# Side-chain replacements in a minibinder for a YkgJ family protein

The surface this binder covers on its target, a bacterial YkgJ family cysteine cluster protein, is part helix and part loop. The helical portion mixes aromatic, aliphatic and polar side chains, while the neighbouring loops are rich in glycine, cysteine and proline.

Target sequence: MIQMAEALRFECQPGCTECCRQKGWVYLTEEDLKRAAQFLGITAAAFERKYVYRTTNKMRLRVPAASTCHFLFEGGCSIHPAKPTQCRIFPFWPELVDSRREWAKTARYCPGMGKGPLIQIANARLQAEEMRKSYPEMYR

Starting minibinder, 87 residues: QFFKSEEEFRMALAYMLWSAGLDLSLEEYLRIFRGVKERLARRPARSKRAYERALIRAFREVFREEGFSEEQARRMARAIRRFFRSQ

Predicted structure:
């Protein structure tokens, strides 16, 4: 089994939007939906109608024609205090924390990986466990 | 009203707060949104320039109530001016 080092470094860099510019889906929990709607001052139903694509077993943010995210602006996320769980936990996803190779690949676009305070691997894995629990269909 | 919707209003304010270099909690954002909106409603602006001035005044008042420093208030005013120059 390939193991990560005992500790990691990460500090999100001021003004960075690189993770928001990556292709892919932002999946939402029901709590993410409620929190984002609260932040924006609209109902959960209104938020869902405008920003969410829902299927039987999961839901994700819709992607606008001209951007990778409706909430991406030049200096970050316009709903930053209410970021979806997936976005909040990045880069401490299970598949990144548990793989030196995947961490290194991700660090190619995330300038905060390898910077800032030393984070013990046990603490990074607690965040990865929150990710697994939030998206059980993704981490079977 | 200058913004088309509540969410556009709040997203714009969040952008301006971010560009002022403030690291705020969700609850702090919600209090600021409410306080600014209440103040803007008392004196409706009739032009873009008048709206910008009203917004700067509203933020200065809210920041005073919330205990922000004068330097933070000045940074906020600069962020608001930057936003409106780009519009």
């Amino acid at each position: 089994m390939i193991q990560m080092a005992e500790a990691l470094r990460f500090e999100c860099q001021p003004g960075c939007t690189e993770c928001c510019r990556q292709k892919g889906w932002v999946y939402l929990t029901e709590e993410d939906l409620k929190r984002a709607a609260q932040f924006l001052g609209i109902t959960a139903a209104a938020f869902e109608r405008k920003y969410v694509y829902r299927t039987t077993n999961k839901m994700r943010l819709r992607v606008p024609a001209a951007s990778t995210c409706h909430f991406l602006f030049e200096g970050g996320c316009s709903i930053h205090p209410a970021k979806p769980t997936q976005c909040r936990i990045f880069p401490f996803w299970p598949e990144l924390v548990d793989s030196r190779r995947e961490w290194a690949k991700t660090a190619r676009y995330c300038p905060g990986m390898g910077k800032g305070p030393l984070i013990q691997i046990a603490n990074a894995r607690l965040q990865a466990e929150e990710m697994r629990k939030s998206y059980p269909e993704m981490y079977r | 009203q200058f913004f088309k919707s509540e969410e556009e209003f709040r997203m714009a304010l969040a952008y301006m707060l971010w560009s002022a270099g403030l690291d705020l909690s969700l609850e702090e954002y919600l209090r600021i949104f409410r306080g600014v909106k209440e103040r803007l409603a008392r004196r409706p602006a009739r032009s873009k320039r008048a709206y910008e001035r009203a917004l700067i005044r509203a933020f200065r008042e809210v920041f005073r109530e919330e205990g922000f420093s004068e330097e933070q208030a000045r940074r906020m005013a600069r962020a608001i001016r930057r936003f409106f120059r780009s519009q």

Nothing here is measured: every structure and every effect on binding is a computed prediction.

The binder meets the target with its first two helices. Each step makes one or more replacements in the baseline, the best design up to that point, and is judged against it. Target residues are identified as such; all others belong to the binder.

## L30Q

What happens when Leu30, in helix 2, becomes glutamine?

The design is predicted to bind more weakly. Leucine rests against the target's Gln38, whereas glutamine hydrogen-bonds to that residue's backbone. Meanwhile Arg10 loses its own bond to the same backbone, and Phe33 leaves the target's Phe39. The new bond may come at the expense of better interactions, despite added packing by Trp18. Leu30 stays.

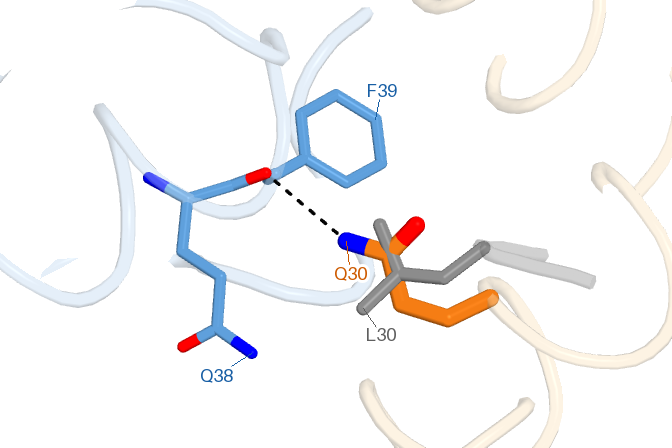
L30Q beside target Gln38 and Phe39, with the old side chain in gray, the new one in orange and target residues in blue. The close-ups each come from a single predicted structure, whose polar contacts are dashed; the text goes by what most predictions agree on, which may be fewer bonds.

## R10M

How does methionine compare with Arg10 in helix 1?

The modelled interaction gets weaker, so arginine is kept. Arg10 hydrogen-bonds to the backbone of the target's Gln38 and Phe39 and lies against its Leu40 and Gly41. Methionine touches target Phe39 and Leu40, but its side chain cannot donate hydrogen bonds, which probably explains the loss.

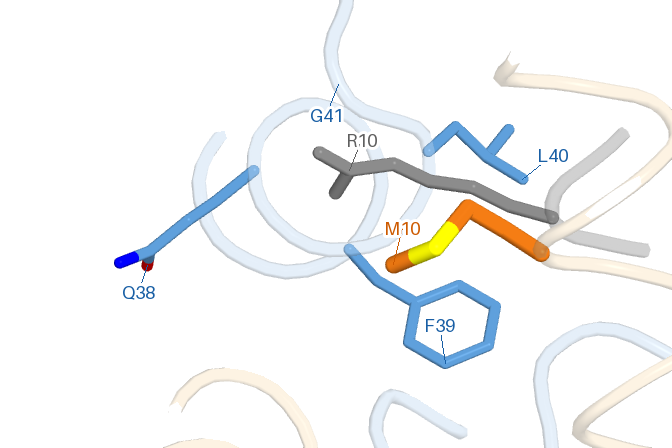
R10M with target Gln38, Phe39, Leu40 and Gly41.

## Y29V

Does exchanging Tyr29 in helix 2 for valine matter?

The replacement is predicted to be neutral, and the baseline stands. Valine reaches the same target residues as tyrosine, Phe39 and Pro81, suggesting that a modest nonpolar side chain is enough here.

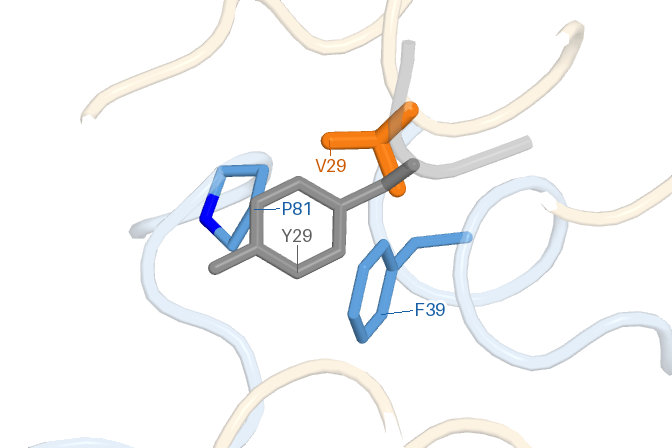
Y29V next to target Phe39 and Pro81.

## E6I

What does isoleucine do in place of Glu6, early in helix 1?

It is predicted to weaken binding and is not kept. Glutamate lies against the target's Gly41, while isoleucine only grazes target Leu40 and Gly41. Phe33 also loses touch with target Phe39. A branched, nonpolar side chain may be a poor fit at this end of the helix.

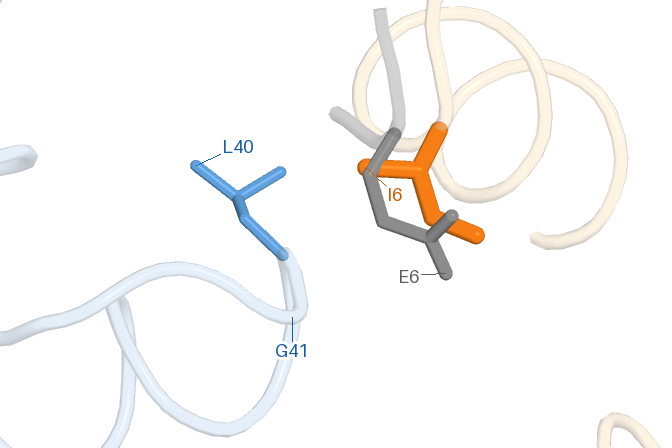
E6I near target Leu40 and Gly41.

## F33I

And if isoleucine replaces Phe33 in helix 2?

Predicted binding is about the same, and Phe33 remains. Its ring touches the target's Phe39, whereas isoleucine finds no lasting partner, so this aromatic contact appears dispensable.

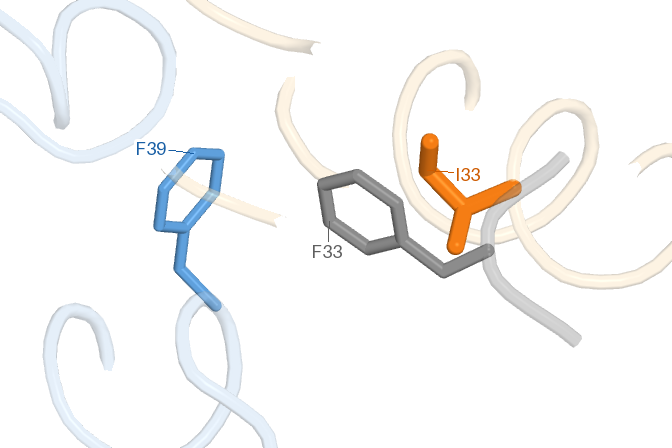
F33I with target Phe39.

## A14G

What follows from trimming Ala14, in helix 1, to glycine?

The design is more likely to bind, by the model, and becomes the baseline. Alanine's methyl group presses on the target's Phe39; glycine just brushes target Phe39, Cys77 and Ser78. Tyr15 gains contact with target Glu74, while Phe33 parts from target Phe39. Glycine usually costs helix stability, but here the missing methyl may let the helix settle better against the surface.

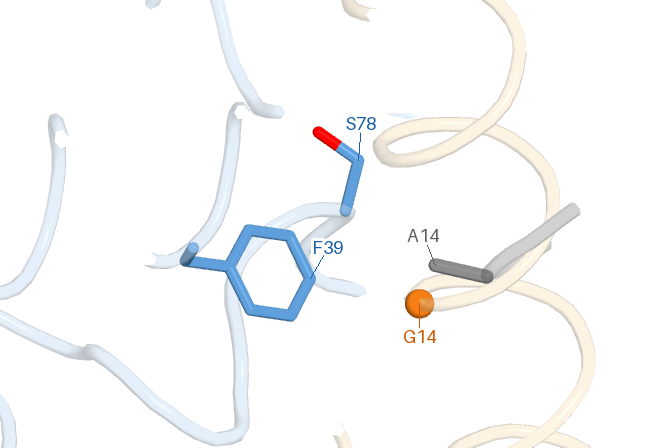
A14G beside target Phe39 and Ser78.

## E7F

How does the design fare with phenylalanine for Glu7 in helix 1?

It is far less likely to bind, by the model, and is set aside. In the baseline, Glu7 lies against the target's Leu40 and Ile42, forms a salt bridge with its Lys50 and hydrogen-bonds to its Tyr51. With phenylalanine the binder cannot be placed reliably, so a poor fit for the bulky ring is only a guess.

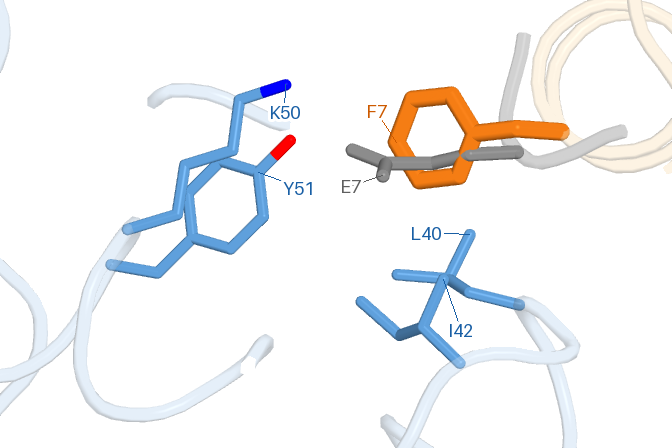
E7F with target Leu40, Ile42, Lys50 and Tyr51.

## G14M

What is the effect of methionine in place of Gly14?

This step is predicted to be deleterious, and glycine stays. Methionine makes fuller contact, reaching the target's Phe39, Ser78 and Pro81. However, Tyr15 loses a hydrogen bond to the backbone of target Glu74, and Trp18 loses contact with target His80. As with alanine, a side chain here may prop the helix away from the target.

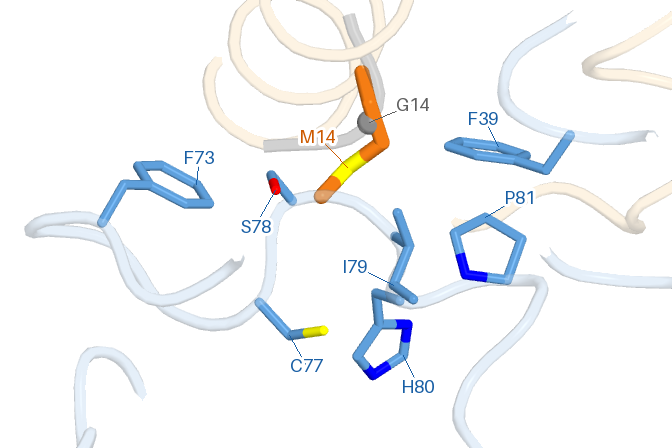
G14M among target residues including Phe39, Ser78, His80 and Pro81.

## E7P

What if Glu7 becomes proline?

The modelled interaction is essentially unchanged, and the baseline keeps glutamate. Proline preserves the packing against target Leu40 and Ile42 without the salt bridge or hydrogen bond, and Phe33 regains target Phe39. Those polar links therefore seem replaceable, perhaps because proline is compact and sits comfortably in a helix's first turn.

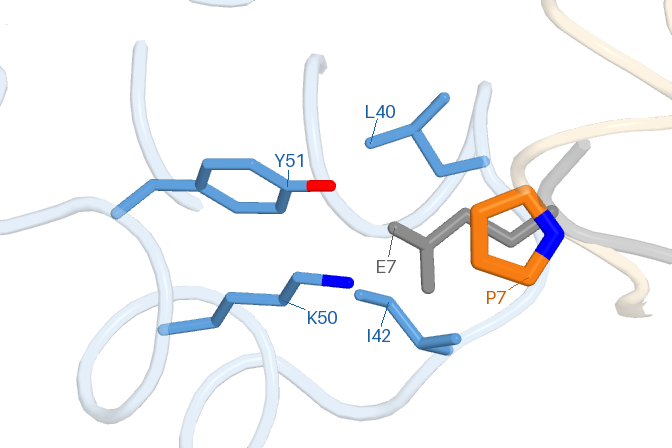
E7P near target Leu40, Ile42, Lys50 and Tyr51.

## R10K

How does lysine, also positively charged, compare with Arg10?

The lysine variant is predicted to bind more weakly and is dropped. It keeps the backbone hydrogen bond to target Phe39 and the packing on target Leu40 and Gly41, but misses the bond to target Gln38. Tyr15 also loses hold of target Glu74. Arginine's broad guanidinium group apparently bridges backbone oxygens in a way that charge alone does not reproduce.

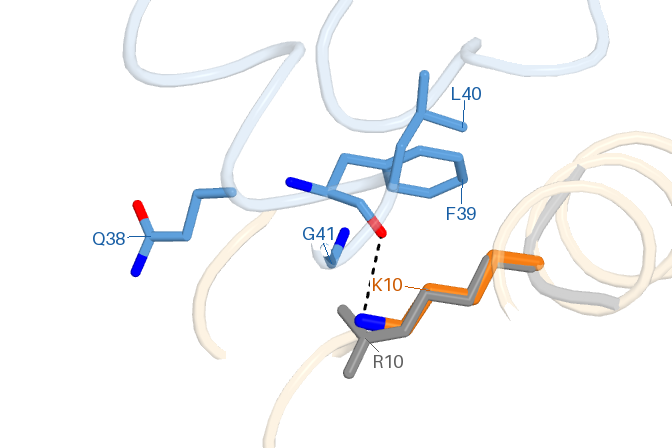
R10K alongside target Gln38, Phe39, Leu40 and Gly41.

## R10N/G14S/F83S

What comes of combining asparagine at 10 and serine at 14, in helix 1, with serine at 83, in helix 4?

Together they are predicted to weaken binding greatly, and none is kept. Asn10 bonds to the backbone of target Phe39 and Leu40, losing arginine's link to target Gln38. Where glycine made only glancing contact, Ser14 touches target Phe39 and bonds to the backbone of target Ser78. Neither residue at 83 has a steady target partner. The earlier steps cast suspicion on positions 10 and 14, but the effects cannot be separated.

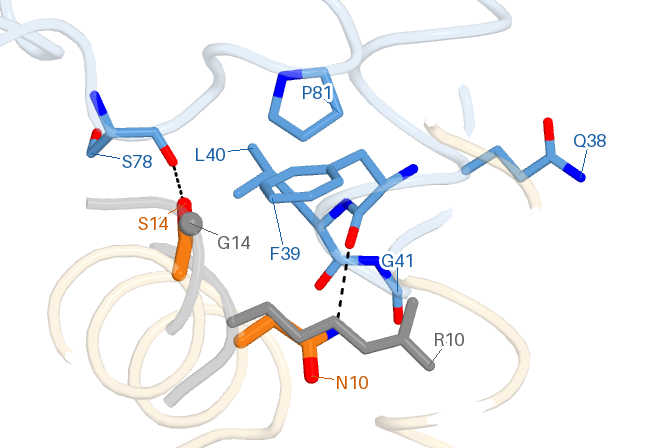
R10N and G14S with target Gln38, Phe39, Leu40, Gly41, Ser78 and Pro81.

## E8A

Does alanine in place of Glu8, in helix 1, make a difference?

Predicted binding holds about level, and the baseline is unchanged. Neither side chain engages the target consistently, which fits the lack of an effect.

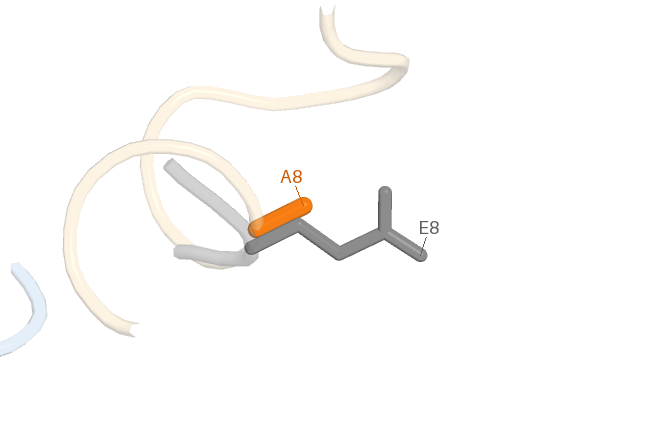
E8A, with no target residue near enough to show.

## G21W

What happens when Gly21, in the loop after helix 1, becomes tryptophan?

The design is predicted to bind more tightly, and G21W joins A14G in the baseline. Glycine only skims the target's Pro14, whereas tryptophan spreads across its Cys12, Gln13 and Pro14. The broad indole ring plausibly helps by covering more of this target loop. Trp18, Leu26 and Phe83 also gain contacts, with target Thr17, Gln38 and Phe73 respectively.

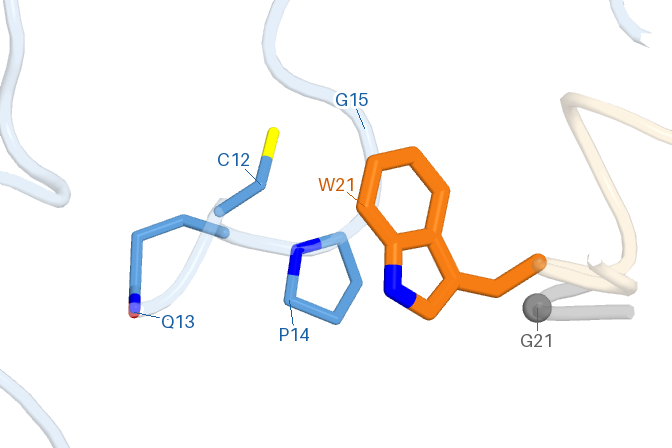
G21W beside target Cys12, Gln13, Pro14 and Gly15.

## R10P

What does proline do in place of Arg10?

The modelled interaction gets much weaker, so arginine remains. Proline touches target Phe39 and Leu40 but offers none of arginine's hydrogen bonds to the target backbone. Sitting deeper in the helix than position 7, it may also distort the binder.

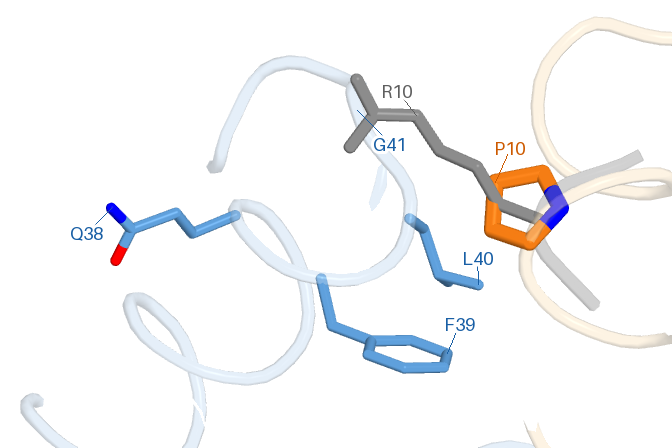
R10P with target Gln38, Phe39, Leu40 and Gly41.

## E7W/R10I/Y29W

How does the binder respond to tryptophans at 7 and 29 with isoleucine at 10?

By the model, it is much less likely to bind, and the baseline stands. No dependable arrangement of the complex emerges, so there are no new contacts to read. The step removes Glu7's salt bridge and the side chains of Arg10 and Tyr29, both hydrogen-bonded to the backbone of target Phe39 in this baseline. No single replacement can be blamed.

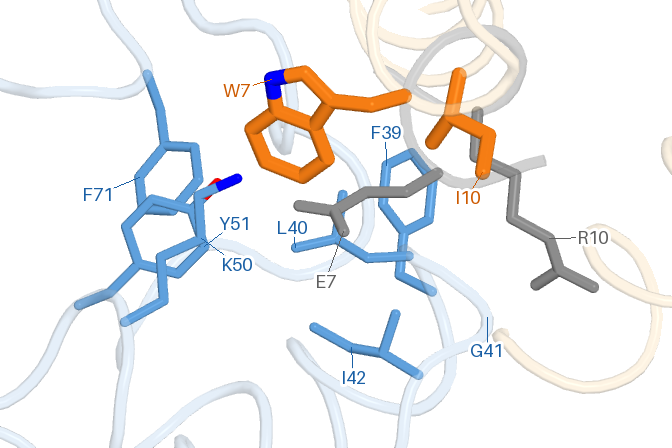
R10I and E7W among target residues including Phe39, Leu40, Lys50 and Tyr51.

## L22H

What if the loop residue Leu22 becomes histidine?

The replacement is predicted to be deleterious and is not carried forward. Leucine lightly touches the target's His80, while histidine has no stable target contact. Nearby, Trp18 trades target Thr17 and Gly75 for target Cys12. Leucine may help position the binder's loop, though its own contact explains little.

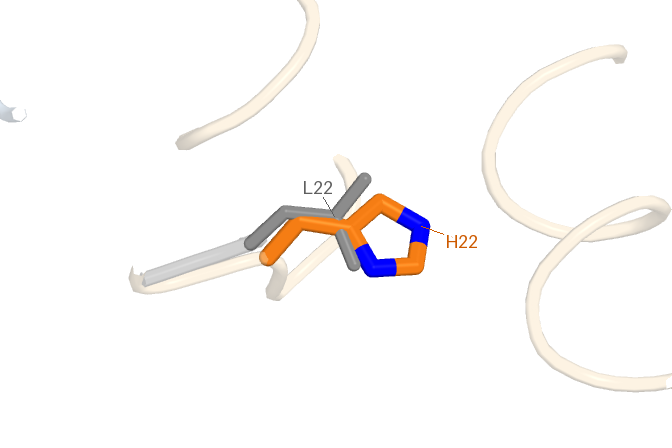
L22H, with no target residue within drawing range.

## E7L

How does leucine fare in place of Glu7?

It is predicted to weaken binding, so glutamate stays. Leucine retains contact with target Leu40 but loses target Ile42, Lys50 and Tyr51, and Met11 slips off target Leu40. Since proline is tolerated without the polar links, the poorer packing is a likelier cause than the lost charge alone.

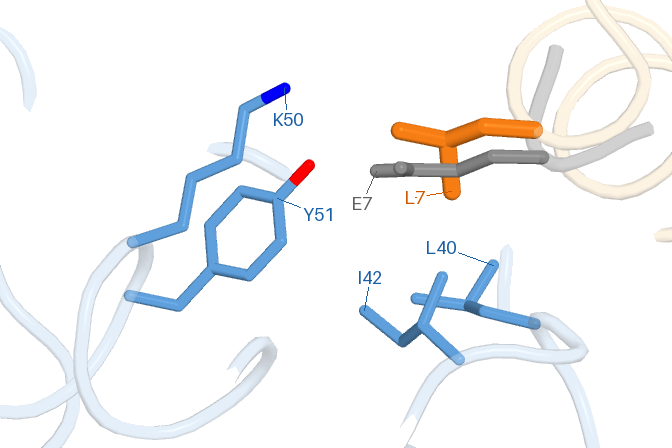
E7L next to target Leu40, Ile42, Lys50 and Tyr51.

## L24E

What is the effect of glutamate at Leu24, in the loop before helix 2?

The design is predicted to bind far more weakly, and leucine is retained. Leu24 just reaches the target's Pro81; glutamate makes no lasting contact. Tyr29 loses its packing on target Phe39, and the contacts of helix 1 shift. So faint a direct contact hardly explains the loss, and a charge here may instead disturb the binder's own packing.

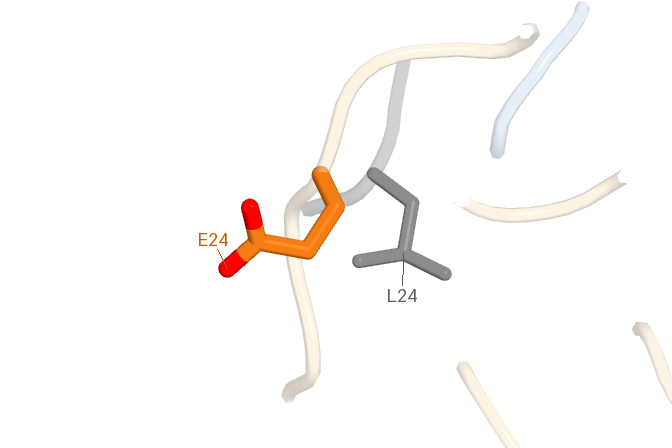
L24E, with no target residue close enough to appear.

## Y15A/W21G/Y29F

What results when Tyr15 in helix 1 becomes alanine, Trp21 returns to glycine and Tyr29 becomes phenylalanine?

The combination is predicted to be beneficial and becomes the baseline. Ala15 keeps target Phe73 and Gly76 but gives up target Glu74 and Ser78. Gly21 surrenders tryptophan's packing and merely brushes target Pro14. Phe29 still meets target Phe39 and Pro81, without tyrosine's hydrogen bond.

Elsewhere, Arg10, Met11 and Trp18 gain packing on target Phe39, Phe73 and Cys12 respectively, although Trp18 loses other contacts. Helix 1 may be seated better, but the contacts do not clearly explain the gain, and no replacement can take the credit alone.

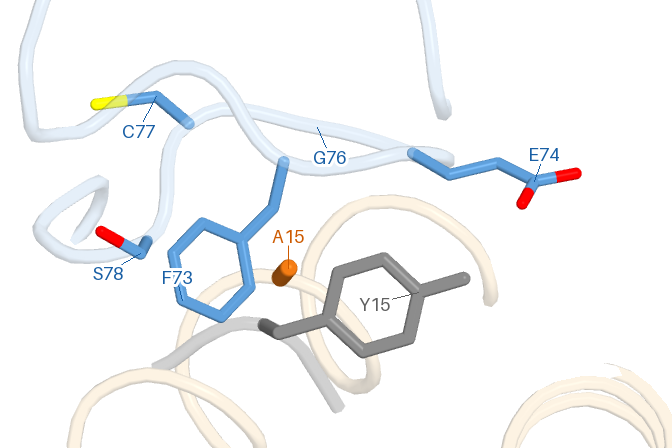
Y15A with target Phe73, Glu74, Gly76, Cys77 and Ser78.

## A14G/Y15A/Y29F in the whole complex

The best design overall differs from the start by A14G/Y15A/Y29F. It is predicted to bind far more tightly, with a confidently modelled interface.

Its sequence: QFFKSEEEFRMALGAMLWSAGLDLSLEEFLRIFRGVKERLARRPARSKRAYERALIRAFREVFREEGFSEEQARRMARAIRRFFRSQ

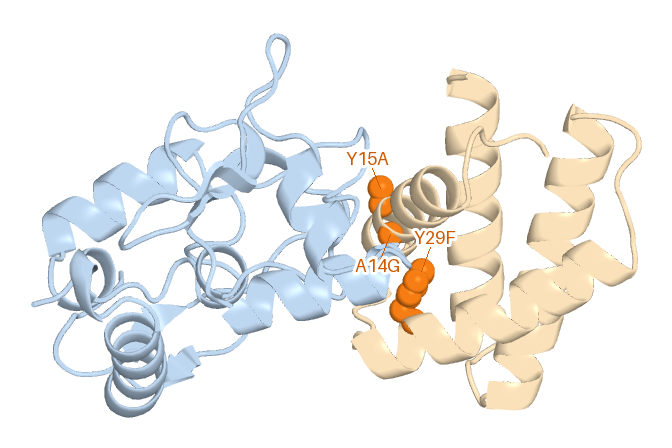
The whole complex, with the target in pale blue, the binder in pale orange and the side chains that differ from the start as orange spheres.

## What this target wants from a binder

The predictions favor an interface carried by helix 1. Arg10 bonds to the backbone of target Gln38 and Phe39, and every variant lacking it is predicted to bind more weakly. Position 7 suits glutamate or proline, both of which pack against target Leu40 and Ile42. Met11 supplies nonpolar contact with target Leu40, Phe71 and Phe73, and Trp18 covers the target loop from Cys12 to Gly15, though neither is varied here.

In helix 2, the likewise unvaried Leu26 and a hydrophobic residue at 29 meet target Phe39. The model also favors glycine at 14 and leucine at 22, 24 and 30. Alanine at 15 is supported only in combination, and tryptophan at 21 helps as a single replacement but is absent from the best design.

The predictions argue against leucine or aromatic rings at 7, isoleucine at 6, added bulk at 14, and polar replacements for the loop leucines, especially glutamate at 24. They also caution that a new contact or hydrogen bond can accompany a poorer design, so each replacement is best judged by its effect on the whole interface.